User: The target is a YegP family protein from Actinomycetes.

Target sequence: MTATFELYRDKTGEYRFRLKAGNGQIIATGQGYASRSGALQGIESVKKNAASADVVEITVATVASRPGAGSSPDPGEDDAPQ

Starting antibody Fv, each chain numbered sequentially: VH: QVQLQQSGADLVRPGASVKLSCTASGFTIEDSAIHWVKQRPEQGLEWIGRILLEDGEIKYAPKFQDKATLTADTSSNTAYLQLSSLTSEDTAVYYCGRLGYRSSWGQGTTLTVSS VL: DIVMTQSQKLMSTSVGDRVSITCKASQIVDDDVAWYQQKPGQSPKPLIYLVSNRHTGVPDRFTGSGSGTDFTLTINNVQSDDLADYFCLQYKDDPLTFGAGTKLELK

Predicted starting complex, target first:
Amino acid sequence: MTATFELYRDKTGEYRFRLKAGNGQIIATGQGYASRSGALQGIESVKKNAASADVVEITVATVASRPGAGSSPDPGEDDAPQ
Amino acid sequence: QVQLQQSGADLVRPGASVKLSCTASGFTIEDSAIHWVKQRPEQGLEWIGRILLEDGEIKYAPKFQDKATLTADTSSNTAYLQLSSLTSEDTAVYYCGRLGYRSSWGQGTTLTVSS
Amino acid sequence: DIVMTQSQKLMSTSVGDRVSITCKASQIVDDDVAWYQQKPGQSPKPLIYLVSNRHTGVPDRFTGSGSGTDFTLTINNVQSDDLADYFCLQYKDDPLTFGAGTKLELK
């Protein structure tokens, strides 16, 4: 049994994905996407980045920085996960 | 920019039917589920159903299954809610919208059913 | 049908207070819960999706929390602009169902 990404629609009609381990347990979930291609791009982004991503612990004190200054551009927000 | 423009207020007699419209701009209704919600003055929000053309899915809440018909016209980018056999219980504001991450709601249509 | 119960119909508060609005589901709904704000004569405005994620433009004084069946919308440092009705929504299972709402008013 290998791990799988499951692509599905939630009851709002938005695409979501989840990563299941070989034993069927859910180990990660994605946010909602307006399109199937957006969700697939989100899956590909996880595949591309996950193995090399650093683990960074976030504390409440780090919120003093101004989040959102580099928020996602608005290229039709329904299409492109970051 | 995303908008949902709903048809204007309507006054109808009991027993009639009405067809409410919801025109989207900034996105294509073919790719998004369009939900319809009823709100009466002293009641909460009631989910009527959704239409999702990409999947060929139309789903109704059980209490609206014999009252409501959801359709859509991709050429005008417009979703429709038809309500049949109107009674005073159908007097309400009706909203169309997307729910979830991309939630956006129309301005609402007031329907009054009066003898 | 999953019943979403908002036990507080009306809450009175003062500017600057912290307010917590609760919503209890009759069955497990996982994280498929949203919160909406509605002012008189307006359509509902989205605040929170997936329990705790703020929609774009929602001030960070609005926070969502909870899991399973018990969910909370917390408004820190209440402003006069926050006086409205607040509804929870579950979208785990059809039919989608809303809570009956909690009206927040100024003392």

All structures and effects here are predictions, with no binding measurements behind them.

What happens with heavy-chain L52E, E54Q and R102K?

Model: Predicted binding is sharply reduced. Originally, heavy-chain L52 lies against target R9 and E54 forms a salt bridge with it, while R102 touches target A34 and hydrogen-bonds through its backbone to target E14. The variant has no reliable pose, so the cause is uncertain, though disturbing both partners of R9 may be costly.

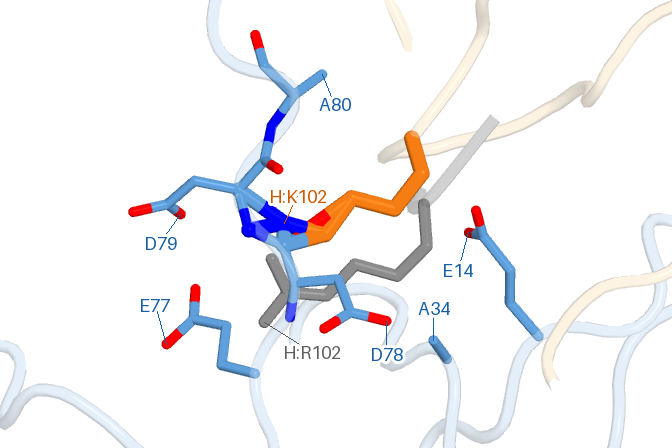
Heavy-chain R102K near target E14 and A34, with the old side chain gray, the new one orange and target residues blue. Here and below, any dashes link polar atoms that lie close in one sampled model; a bond that most other predictions lack is treated as absent in the text.

User: What about heavy-chain Y101F with light-chain D32H and Y49R?

Model: Predicted binding is essentially unchanged. Heavy-chain F101 keeps the backbone bond to target E14 and spreads its packing from target G32 to E14, Y33 and A34. Light-chain H32 hydrogen-bonds to target R16, whose salt bridge passes to light-chain D31 as the pose shifts. Light-chain R49 loses tyrosine's bond to target Q31. Gains and losses may cancel.

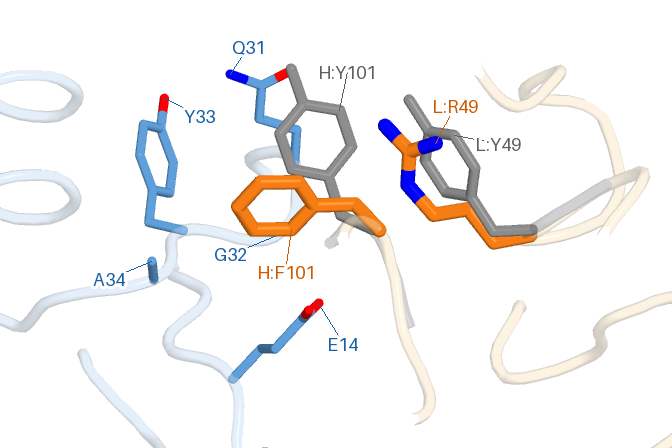
Heavy-chain Y101F and light-chain Y49R near target E14, Q31 and G32.

User: And heavy-chain A33I and R98K with light-chain Y91A?

Model: The modelled interaction gets weaker. Light-chain Y91 rests on target D10 and T12, a surface alanine probably cannot cover. Heavy-chain A33 grazes target T12 and G13, and R98 has no stable contact. Without a dependable pose, no single substitution can be blamed.

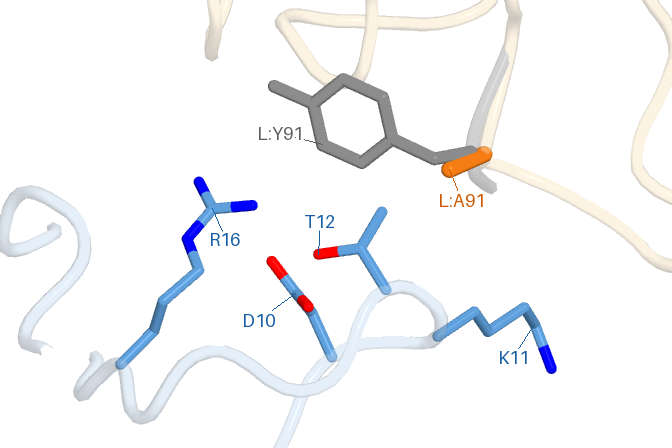
Light-chain Y91A beside target D10 and T12.

User: How do light-chain D32W, D93K and L96R fare?

Model: The modelled interface deteriorates badly, and no credible pose emerges. Tryptophan removes the charge that pairs with target R16. The other substitutions put positive charges at positions that brush target K11, plausibly repelling it.

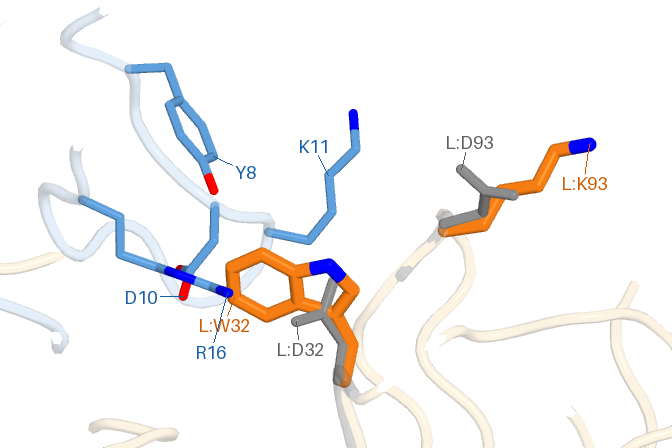
Light-chain D32W and D93K overlaid on the earlier pose, near target K11 and R16.

User: What do heavy-chain E30R and D55E do?

Model: They leave predicted binding about the same. Heavy-chain position 30 has no lasting target contact with either residue. The longer E55 retains aspartate's packing and salt bridge with target R9 and adds a hydrogen bond to target Y15, without evident benefit. The starting design remains the running best.

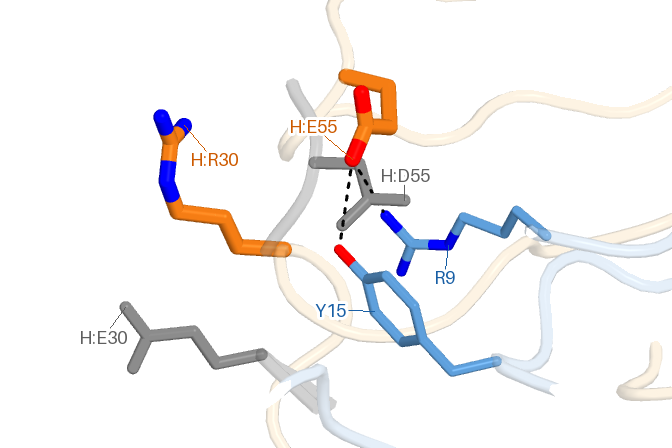
Heavy-chain D55E and E30R, with target R9 and Y15.

User: What if heavy-chain D55E is paired with Y101K?

Model: The modelled interface improves, making this the running best. Heavy-chain K101 preserves the backbone bond to target E14 and packing on G32, and reaches the target's acidic tail, touching D79 and forming a salt bridge with E77. Heavy-chain E55 now engages target Y15 and R36, while heavy-chain E57 replaces E54 in pairing with target R9. Lysine's charge plausibly suits these acidic surroundings, although its effect is not isolated.

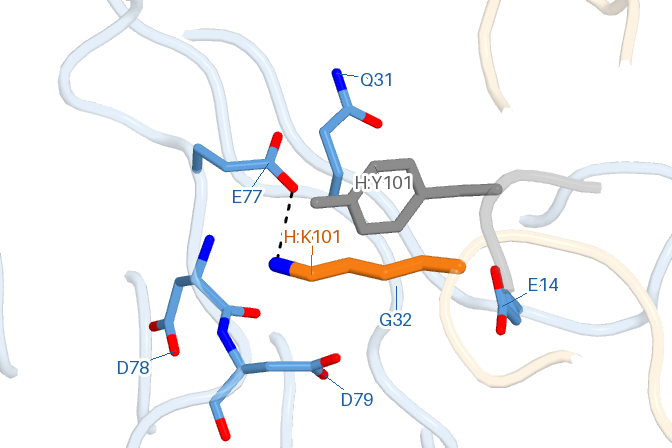
Heavy-chain Y101K near target E14, G32, E77 and D79.

User: What comes of adding heavy-chain A33K and G100Y with light-chain D32N?

Model: That is expected to reduce affinity greatly. Heavy-chain A33 and G100 both skim target T12, so bulky replacements may crowd it. Light-chain N32 also gives up the charge facing target R16. With no trustworthy pose, these remain inferences.

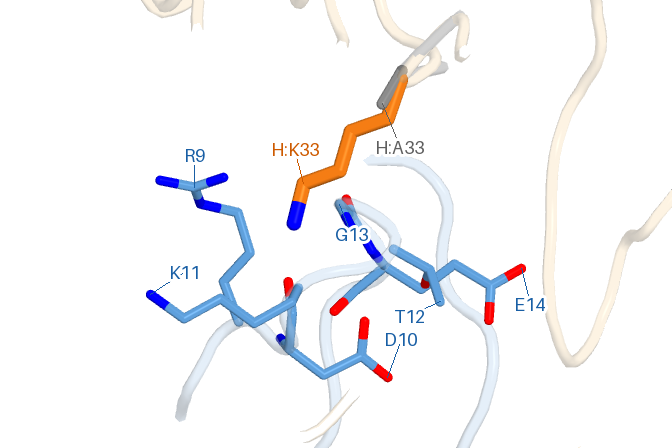
Heavy-chain A33K overlaid on the earlier pose, near target T12 and G13.

User: And heavy-chain L99R with light-chain D94N?

Model: The modelled interaction gets much weaker, with no settled pose. Heavy-chain L99 sits against target T12, where a long, charged arginine may fit poorly. Light-chain D94 forms a salt bridge with target K11, which neutral asparagine cannot reproduce.

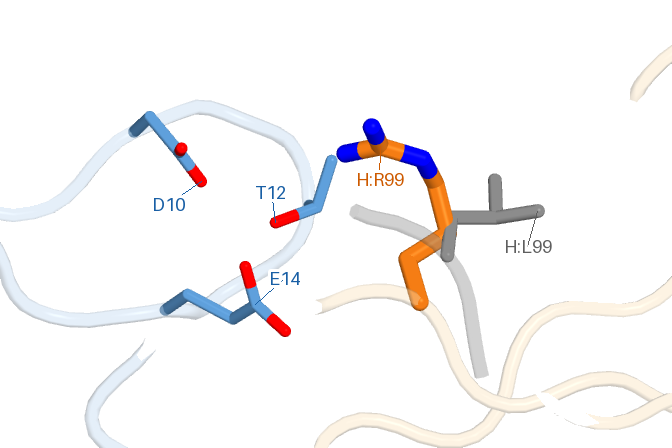
Heavy-chain L99R overlaid on the earlier pose, near target T12.

User: What about light-chain V51I and Y91F?

Model: Predicted binding is improved, and both substitutions join the running best. Light-chain F91 still covers target D10 and T12, suggesting the hydroxyl is dispensable, while position 51 stays out of steady contact. In the shifted pose, heavy-chain E55 regains its salt bridge with target R9, and heavy-chain K101 hydrogen-bonds to target Q31. Heavy-chain R102 trades a salt bridge with target D79 for one with E14. The benefit may therefore be indirect.

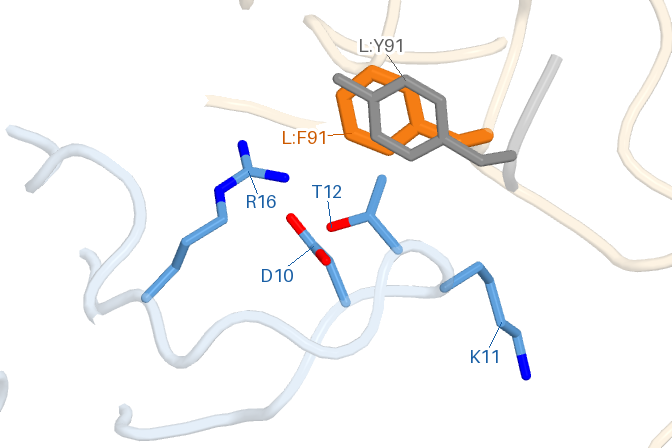
Light-chain Y91F beside target D10 and T12.

User: How does the variant with heavy-chain D31T and light-chain V33L compare?

Model: Predicted binding is about level, so neither is kept. Heavy-chain position 31 goes from grazing target A34 to a backbone hydrogen bond with target R9, but the pose moves and heavy-chain E55 loses target Y15. Light-chain position 33 has no steady contact either way.

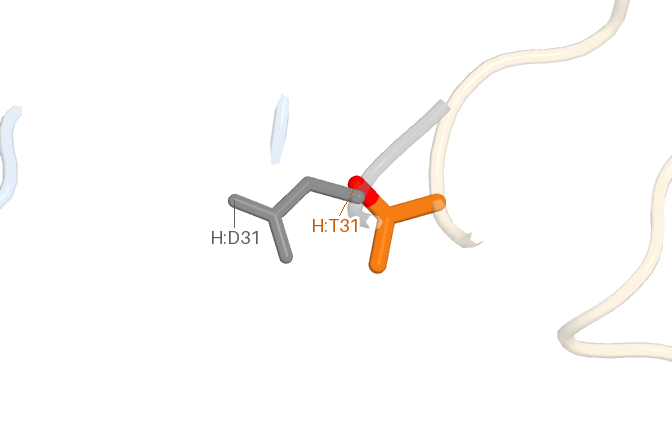
Heavy-chain D31T, with no target residue close enough to draw.

User: What follows from heavy-chain L52Y and light-chain L50F?

Model: The modelled interface deteriorates. Both rings keep the leucines' contacts, with heavy-chain Y52 adding target G13 to R9 and light-chain F50 adding target G32 to R16 and Q31. However, the pose shifts, and light-chain Y49 and N53 lose contacts with target Q31. The added bulk may displace useful neighbours.

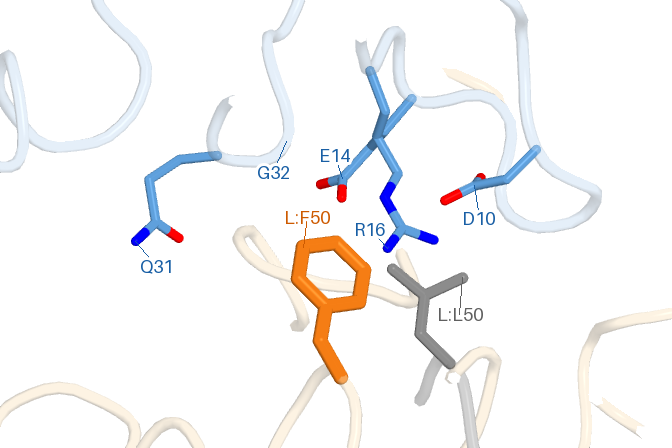
Light-chain L50F near target R16, Q31 and G32.

User: And heavy-chain R50L with L99P?

Model: Predicted binding is greatly reduced. Heavy-chain R50 hydrogen-bonds to the backbone of target K11 despite their like charges, whereas leucine cannot and makes only glancing contact. Heavy-chain P99 still touches target T12 but may reshape its loop. As the pose changes, heavy-chain E55 and R102 lose their salt bridges to target R9 and E14, respectively.

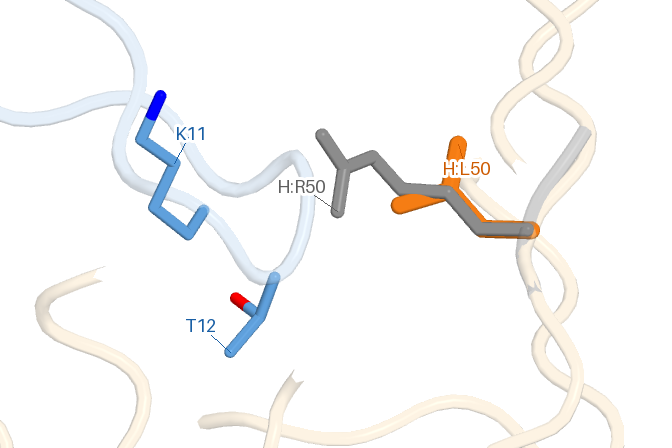
Heavy-chain R50L near target K11 and T12, with the old binder overlaid on the new pose.

User: What do heavy-chain E57K and light-chain D32Y do?

Model: They are expected to reduce affinity. Light-chain Y32 exchanges the salt bridge with target R16 for a hydrogen bond to target Y8 and packing on D10, perhaps a poor trade. Heavy-chain position 57 has no stable contact before or after, though lysine may be unwelcome near target R9.

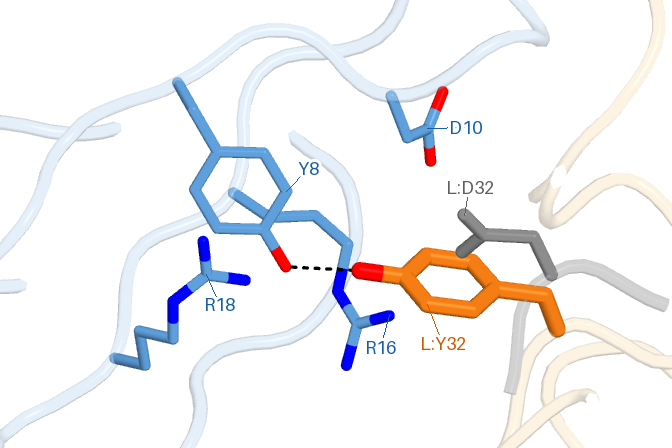
Light-chain D32Y near target Y8, D10 and R16.

User: What about heavy-chain R50K and R102Q?

Model: The modelled interaction gets weaker. Heavy-chain K50 keeps the bond to target K11's backbone but loses the packing. Heavy-chain Q102 retains its backbone bond and packing with target E14, yet forfeits the salt bridge there and a bond to target Y33's backbone. Arginine's broad, charged tip may matter at either position.

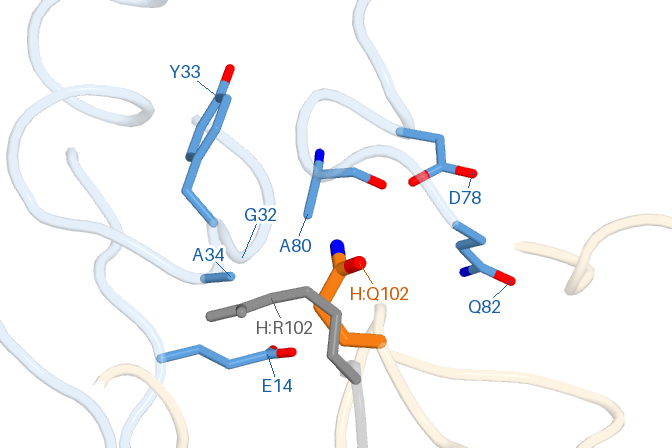
Heavy-chain R102Q near target E14, Y33 and A34.

User: How do heavy-chain E30R and S103D with light-chain D32N fare?

Model: The modelled interaction gets stronger, and this variant becomes the running best. Light-chain N32 holds target R16 by a hydrogen bond instead of a salt bridge. The pose shifts, and light-chain Y49 moves its hydrogen bond from target Q31 to the backbone of G32. Neither heavy-chain position contacts the target steadily, so the contacts do not clearly explain the gain.

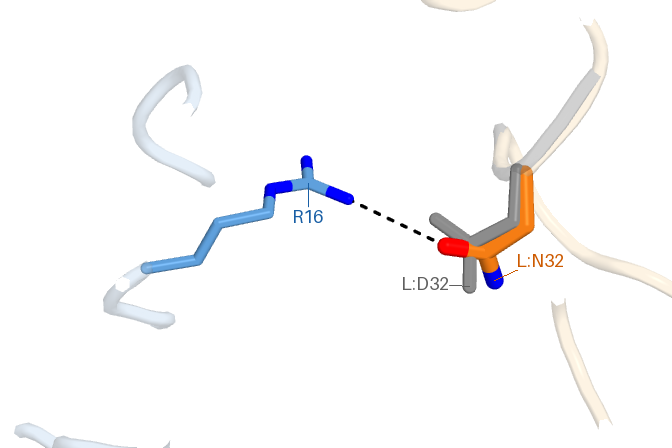
Light-chain D32N beside target R16, with the old binder overlaid on the new pose.

User: What about heavy-chain D31T and light-chain V33L on this background?

Model: Predicted binding is again essentially unchanged, and the running best stands. Heavy-chain T31 replaces faint contacts with target R9 and A34 by a backbone hydrogen bond to R9, while light-chain L33 still lacks steady contact. An extra hydrogen bond need not improve an interface.

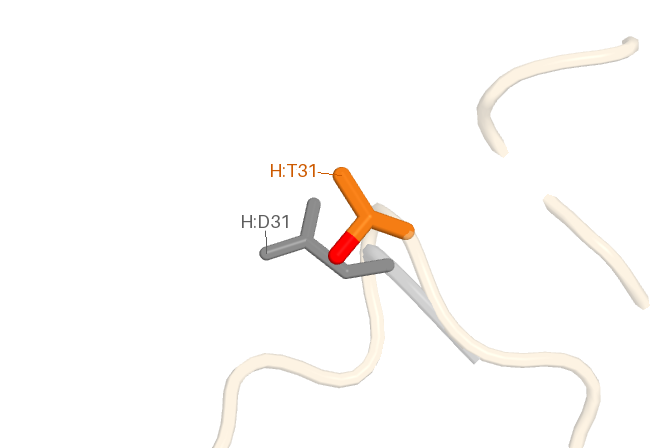
Heavy-chain D31T, with no target residue within drawing range.

User: Which design is best overall, and what does this target want?

Model: The best carries heavy-chain E30R, D55E, Y101K and S103D with light-chain D32N, V51I and Y91F. Its predicted binding is far better than the starting design's, though the modelled interface is only moderately certain.

Final sequence: VH: QVQLQQSGADLVRPGASVKLSCTASGFTIRDSAIHWVKQRPEQGLEWIGRILLEEGEIKYAPKFQDKATLTADTSSNTAYLQLSSLTSEDTAVYYCGRLGKRDSWGQGTTLTVSS VL: DIVMTQSQKLMSTSVGDRVSITCKASQIVDDNVAWYQQKPGQSPKPLIYLISNRHTGVPDRFTGSGSGTDFTLTINNVQSDDLADYFCLQFKDDPLTFGAGTKLELK

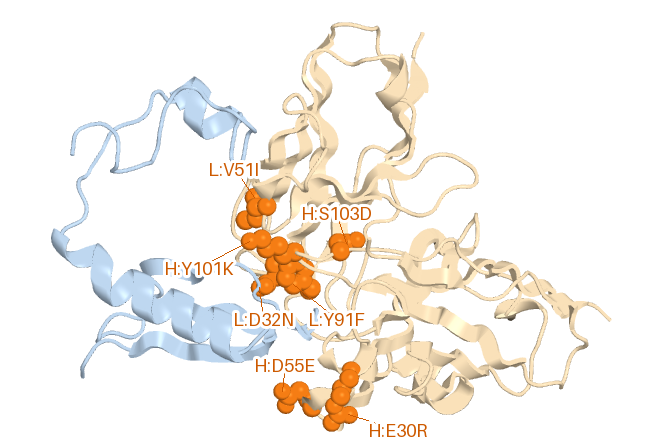
The final complex, with the target pale blue, the binder pale orange and substituted side chains as orange spheres.

The predictions favor a close fit around target D10, K11 and T12, using heavy-chain H35 and R50 for hydrogen bonds to the target backbone, heavy-chain L99 and a ring at light-chain 91 for packing, and small residues at heavy-chain 33 and 100.

They also favor complementary charges: heavy-chain E54 and E55 for target R9, light-chain D94 for target K11, light-chain D31 beside a polar residue at 32 for target R16, and heavy-chain R102 for target E14. Heavy-chain K101 and light-chain Y49, L50 and N53 supply hydrogen bonds and packing around target Q31.

They disfavor replacing heavy-chain R50 or R102, adding positive charge around light-chain D94, and placing bulky aromatics at heavy-chain 52 or light-chain 32 and 50. Because every variant combines substitutions, these position-by-position preferences remain inferences.